Substitutions in a minibinder against Thioredoxin-2

The starting design is a helical minibinder of 91 residues, modelled with its fourth helix lying against Thioredoxin-2 from the montium subgroup. Every structure and binding outcome here is a computer prediction, and none has been measured.

Target sequence: MVSLVKDKAELDMRMSGALKKIVILDFFANWCGPCKVCAPKLNVLADQYSEHVMILKVNVDENEDIAEDFNITSMPTFILIKEGEVLDTIIGANMDKLKKSMDKHIAENDVDAAAAAAAADEEMSIAEEQQQNAPIIYQGQGEIENQQQGNN

Starting design: GVRAFRRYLFEEVRKKMKLNPGQLRKVRRLLESVDEEVMRRLMRLYYRMDDHEQGQVIYRIRVGLRKAERRNDEEGFRRYFENLVEELENQ

Along helix 4, the binder's H52, Q56, Y59 and R60 rest on a largely uncharged surface formed by the target's W31, C32, P34, V60 and I72 through M75. Further along, the binder's R62, R66 and R70 meet an acidic stretch, the target's D61, E64 and E68, which K16 also reaches from helix 1. Each candidate carries substitutions in the binder and is compared with the parent sequence, the best design up to that point.

1. Which direction does predicted affinity move with K16→G? Downward. The lysine in helix 1 forms a salt bridge with the target's D61, whereas glycine has no side chain and only grazes the target's E64. The binder's R60 also loses its packing on the target's T73, and R62 its salt bridge to E64. A side chain that reaches the target from here seems to help, and the parent sequence keeps K16.

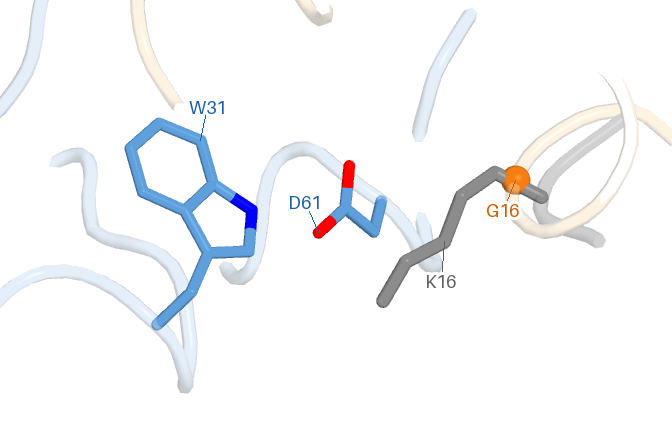
K16→G beside the target's W31 and D61, with the old side chain gray, the new one orange and target residues blue. These views use one predicted model apiece and draw its polar contacts as dashes; some don't hold up in repeat predictions, and the text doesn't count them.

2. True or false: E69→R would boost the binder's predicted affinity? False; it stays about level. Although this position lies on helix 4, neither glutamate nor arginine makes steady contact with the target, which probably explains why reversing the charge does so little. E69 stays.

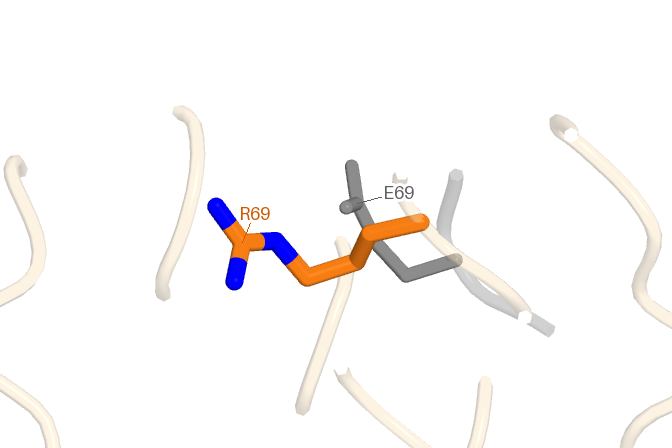
E69→R, with no target residue near enough to draw.

3. Is R62→H positive, negative or null for predicted affinity? Negative, most likely. This arginine on helix 4 forms salt bridges with the target's D61 and E64. Histidine, shorter and mostly uncharged, packs against E64 and hydrogen-bonds to it but lets go of D61, and the binder's R60 slips off the target's T73. A hydrogen bond appears to be a poor exchange for charge pairing, so R62 remains.

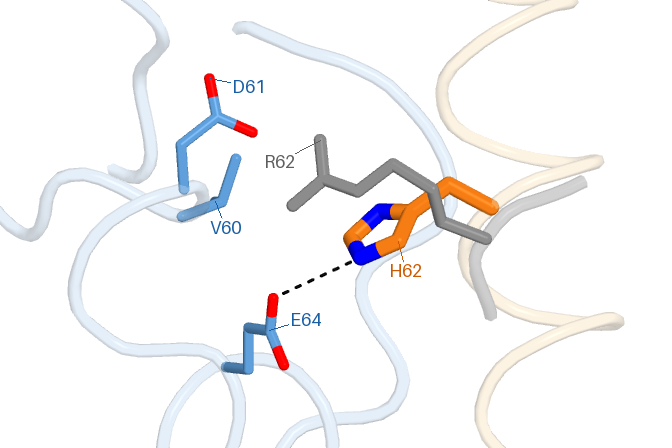
R62→H with the target's V60, D61 and E64.

4. Briefly, what do G55→K + Y59→H do to predicted binding? They impair it severely, and the model finds no reliable placement for the binder. In the parent sequence, G55 just brushes the target's W31, while Y59 nestles among the target's W31, V60, I72, T73 and M75 and hydrogen-bonds to the I72 backbone. Histidine may underfill that hollow, or lysine may crowd W31. The effects cannot be separated, and neither substitution is kept.

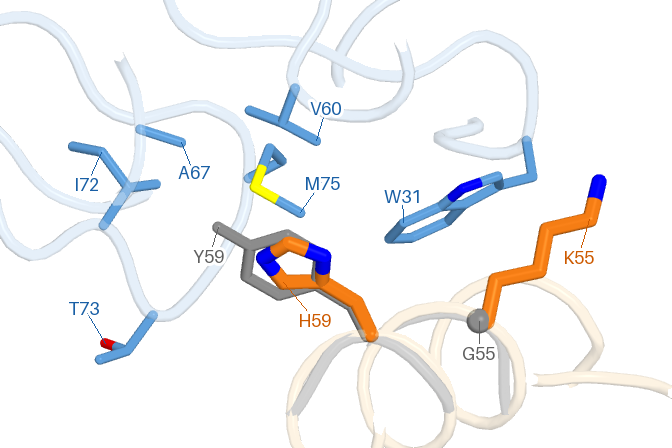
G55→K + Y59→H laid onto the parent's pose, with the target's W31, V60, A67, I72, T73 and M75.

5. Which way does predicted affinity go with K16→Y + M39→V? Upward. Tyrosine gives up the salt bridge to the target's D61 and packs against that residue instead, suggesting that a broad ring can serve here without a charge. Position 39, in helix 3, has no steady target contact as methionine or valine. Tyrosine is the likelier cause, but the pairing leaves that unproven. This candidate becomes the parent sequence, with both substitutions.

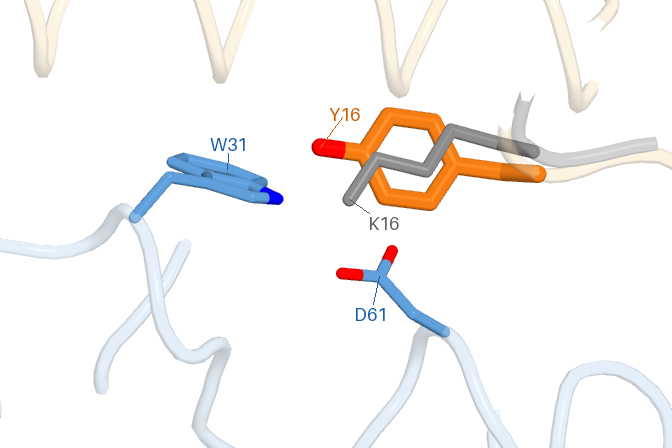
K16→Y with the target's W31 and D61.

6. True or false: Q56→R + R66→W would raise predicted affinity? False; it falls steeply, and no dependable binding arrangement emerges. In the parent sequence, Q56 lies against the target's W31 and S74 and hydrogen-bonds to the M75 backbone, while R66 forms salt bridges with the target's E64 and E68. Arginine may be too long for the first site, and tryptophan cannot pair with the acids at the second. Either could be responsible, and both are dropped.

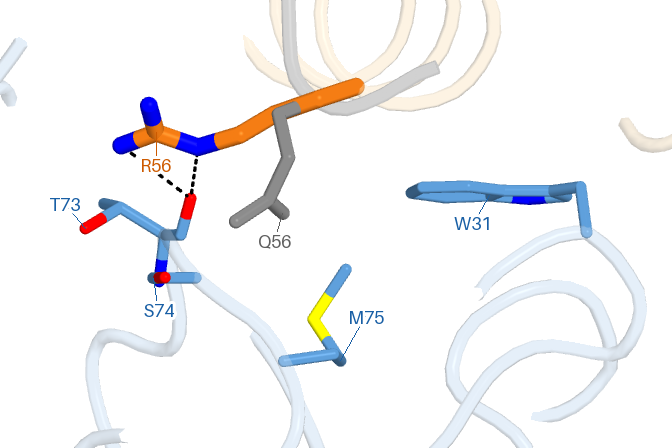
Q56→R with the target's W31, T73, S74 and M75.

7. How does R6→K rate for predicted affinity: positive, negative or null? Null, most likely. The substitution preserves the positive charge at a helix 1 position where neither side chain steadily touches the target, so little at the interface has reason to change. The parent sequence retains R6.

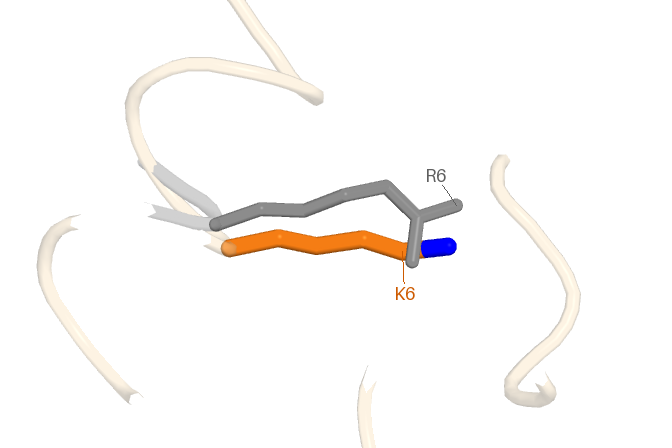
R6→K, with no target residue close enough to show.

8. In brief, how do Q56→R + K67→E affect predicted binding? They impair it greatly. Arginine still packs on the target's W31 and S74, but its hydrogen bond goes to the backbone of T73 instead of M75. On the same helix, K67 only skims the target's E68, and glutamate puts a negative charge beside that acid. Repulsion is a plausible cause. Q56→R also appears in candidate 6, which makes it suspect without isolating it. Neither substitution goes forward.

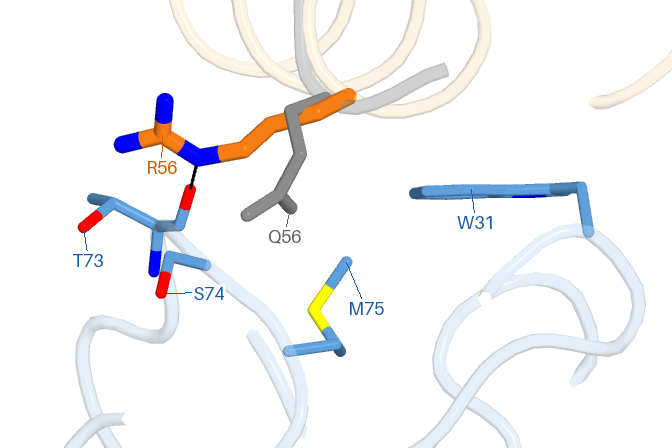
Q56→R among the target's W31, T73, S74 and M75.

9. Which direction does predicted affinity take with Q56→V? Upward. Valine keeps the packing on the target's W31 and S74 while giving up the hydrogen bond to the M75 backbone. Elsewhere, the binder's Y16 now packs on W31, R66 hydrogen-bonds to the backbone of the target's E64, and K67 rests against E68. A compact, nonpolar side chain seems to suit the tryptophan and may let the binder settle more snugly. V56 joins the parent sequence.

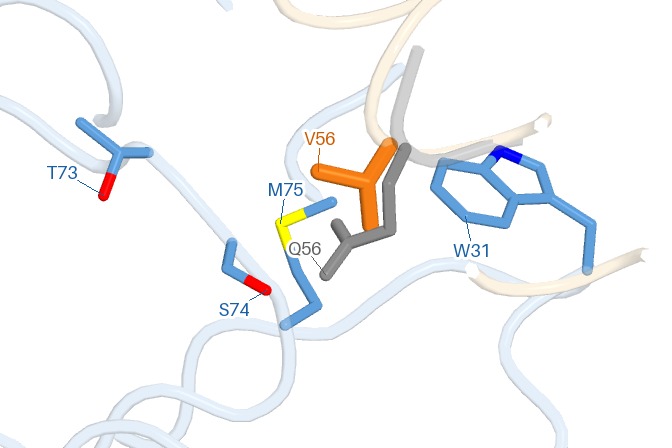
Q56→V with the target's W31, T73, S74 and M75.

10. True or false: H52→N would strengthen predicted binding? False; it weakens sharply. The histidine on helix 4 packs on the target's C32 and P34 and, in the parent sequence, hydrogen-bonds to the M75 backbone. Asparagine retains only the P34 contact, and the binder's K67 comes away from the target's E68. The ring apparently offers a reach and a flat surface that the smaller amide cannot match. H52 stays.

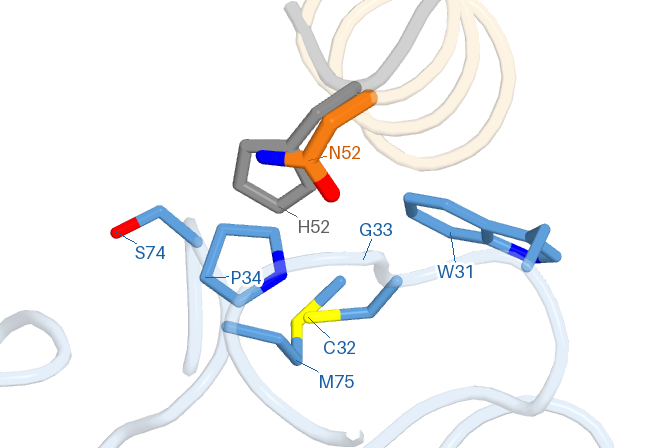
H52→N with the target's W31, C32, G33, P34, S74 and M75.

11. Is E37→D positive, negative or null for computed affinity? Null, most likely. The side chain shortens and stays acidic, and this helix 3 position has no lasting contact with the target in either form. The parent sequence is unchanged.

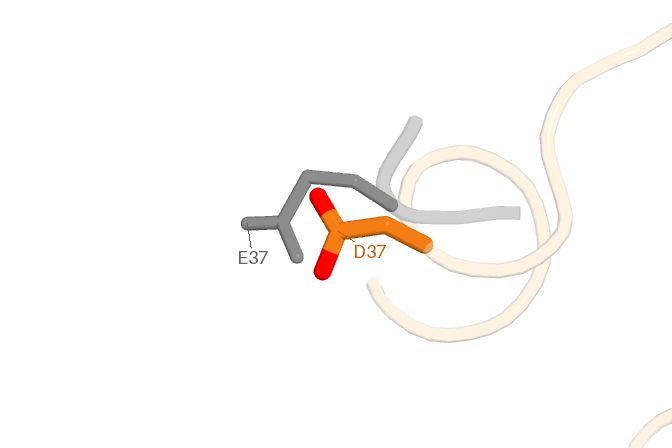
E37→D, with no target residue within drawing range.

12. Briefly, what becomes of predicted binding with R3→Q + R62→Q? It is badly impaired. Position 3, in helix 1, makes no steady target contact before or after. At position 62, neutral glutamine loses the salt bridges to the target's D61 and E64 and only grazes D61. The binder's R66 also loses its hydrogen bond to the E64 backbone and its salt bridge to the target's E68. Together with candidate 3, this points toward position 62, though R3→Q may contribute. Both are discarded.

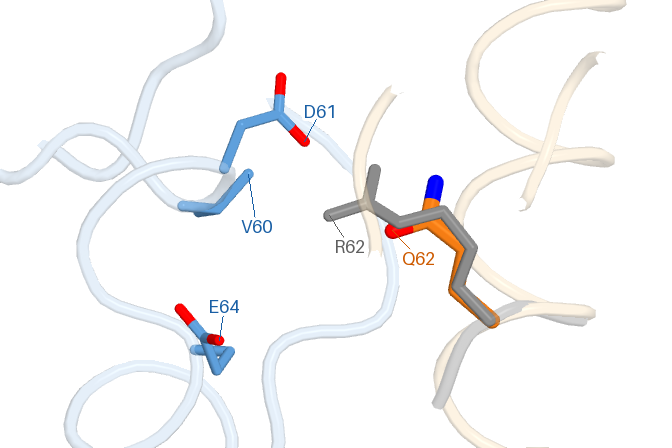
R62→Q with the target's V60, D61 and E64.

13. Where does predicted affinity move with R3→Q + V56→Q? Downward. Position 3 again has no steady contact. Glutamine at 56 still packs on the target's W31 and S74 and restores the hydrogen bond to the M75 backbone, yet the binder's Y16 leaves W31 and K67 leaves the target's E68. This largely mirrors candidate 9, suggesting that the fit valine allows is worth more than the hydrogen bond, although R3→Q is never tested alone. The parent sequence keeps R3 and V56.

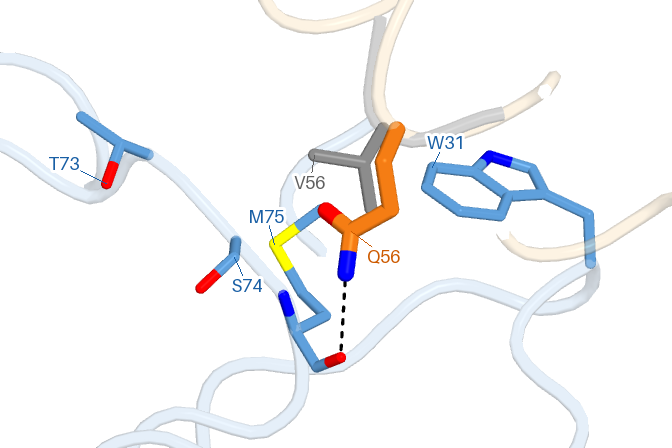
V56→Q with the target's W31, T73, S74 and M75.

14. True or false: R62→N would boost predicted affinity? False; it drops a long way. Where arginine bridges the target's D61 and E64, the short, neutral asparagine holds no steady contact. The binder's R66 again loses its links to the E64 backbone and to the target's E68. With nothing else substituted, the decline traces to position 62, whose length and charge probably help hold its neighbour in place too. R62 is retained.

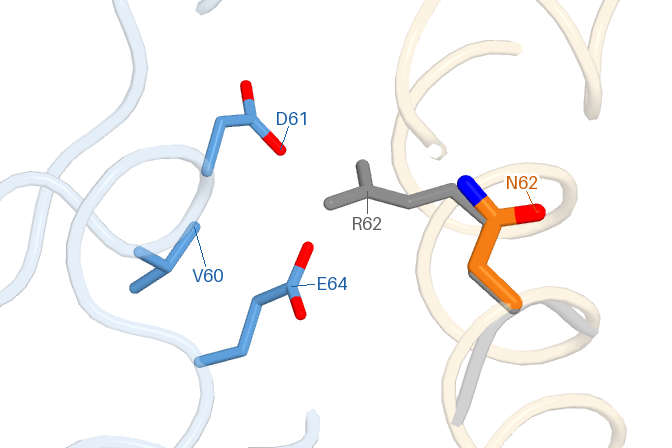
R62→N with the target's V60, D61 and E64.

15. Do Y59→V + R60→N rate as positive, negative or null for predicted affinity? Strongly negative, most likely, and the model cannot dock this candidate with confidence. Valine lacks the ring that spreads across the target's W31, V60, I72, T73 and M75, and the hydroxyl suited to bonding with the I72 backbone. Asparagine may also be too short to rest on T73 as R60 does. Their shares in the loss are unknown, and neither is adopted.

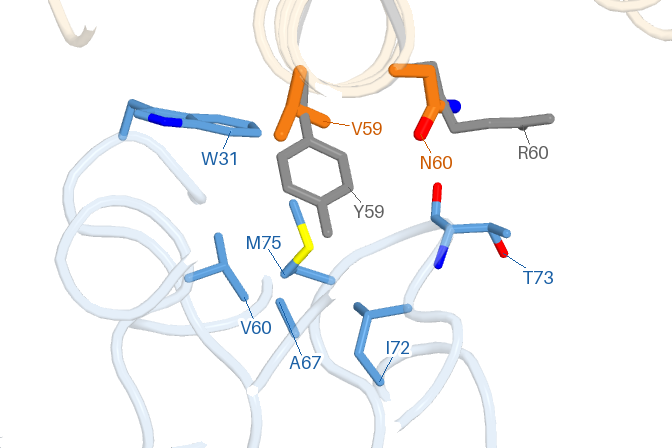
Y59→V + R60→N laid onto the parent's pose, with the target's W31, V60, A67, I72, T73 and M75.

16. In short, what do Y59→L + R70→K mean for predicted binding? They impair it heavily, again leaving no trustworthy placement. Lysine preserves the charge that R70 uses to pair with the target's E68, so it looks the milder change. Leucine is hydrophobic but has neither tyrosine's flat ring nor its hydroxyl for the target's I72 backbone. Every candidate lacking Y59 loses a reliable pose, which implicates the tyrosine, though each carries a second substitution. Y59 and R70 stay.

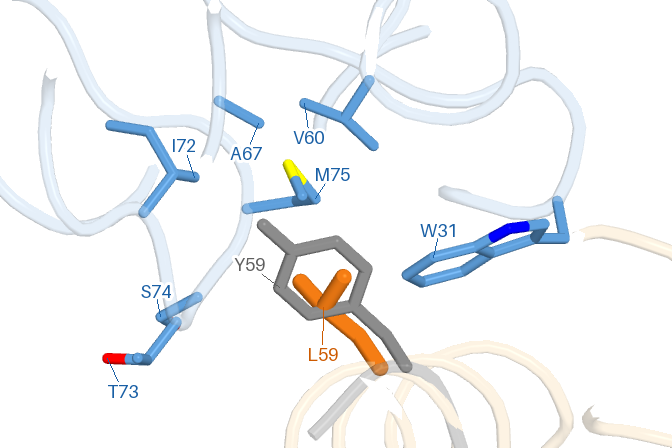
Y59→L with the target's W31, V60, A67, I72, T73, S74 and M75.

17. Which direction does predicted affinity move with R70→H? Downward. Arginine on helix 4 forms a salt bridge with the target's E68, while histidine makes no steady contact, and the binder's Y59 also stops packing on the target's I72. A long, positive side chain seems to help secure this end of the interface. The parent sequence keeps R70.

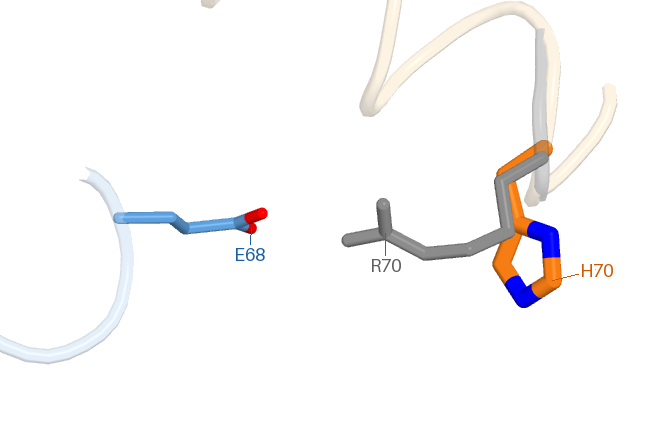
R70→H with the target's E68.

The best design overall is candidate 9, which carries K16→Y + M39→V + Q56→V. Its predicted binding is far better than the starting design's, and its interface is modelled with confidence.

Final design: GVRAFRRYLFEEVRKYMKLNPGQLRKVRRLLESVDEEVVRRLMRLYYRMDDHEQGVVIYRIRVGLRKAERRNDEEGFRRYFENLVEELENQ

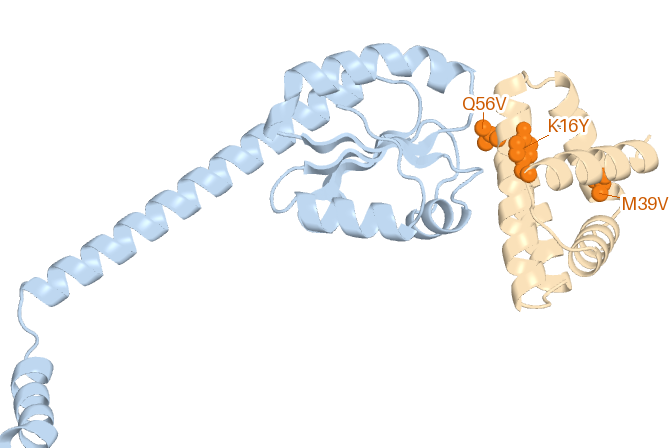
The whole final complex, with the target pale blue, the binder pale orange and the side chains that differ from the start as orange spheres.

Against this target, the predictions favor a helix that packs closely around the target's W31 and presents positive charges to the neighbouring acids. On the uncharged surface, they favor histidine at binder position 52 against the target's C32, P34 and M75 backbone, a compact valine at 56 against W31 and S74, and tyrosine at 59 in the hollow lined by W31, V60, I72, T73 and M75. The binder's R60 rests on T73 alongside them. Tyrosine at 16 adds packing on the target's W31 and D61, though it arrives together with V39.

On the acidic side, the predictions favor arginine at binder position 62 for the target's D61 and E64, and at 70 for E68. The binder's R66 and K67 complete that face, although neither is varied alone. Shorter, neutral residues at 52, 62 or 70 and glycine at 16 all lower predicted affinity. Paired substitutions also caution against replacing Y59, enlarging G55, putting arginine at 56 or placing an acid at 67. The substitutions tried away from the interface at 6, 37 and 69 leave predicted binding about where it is.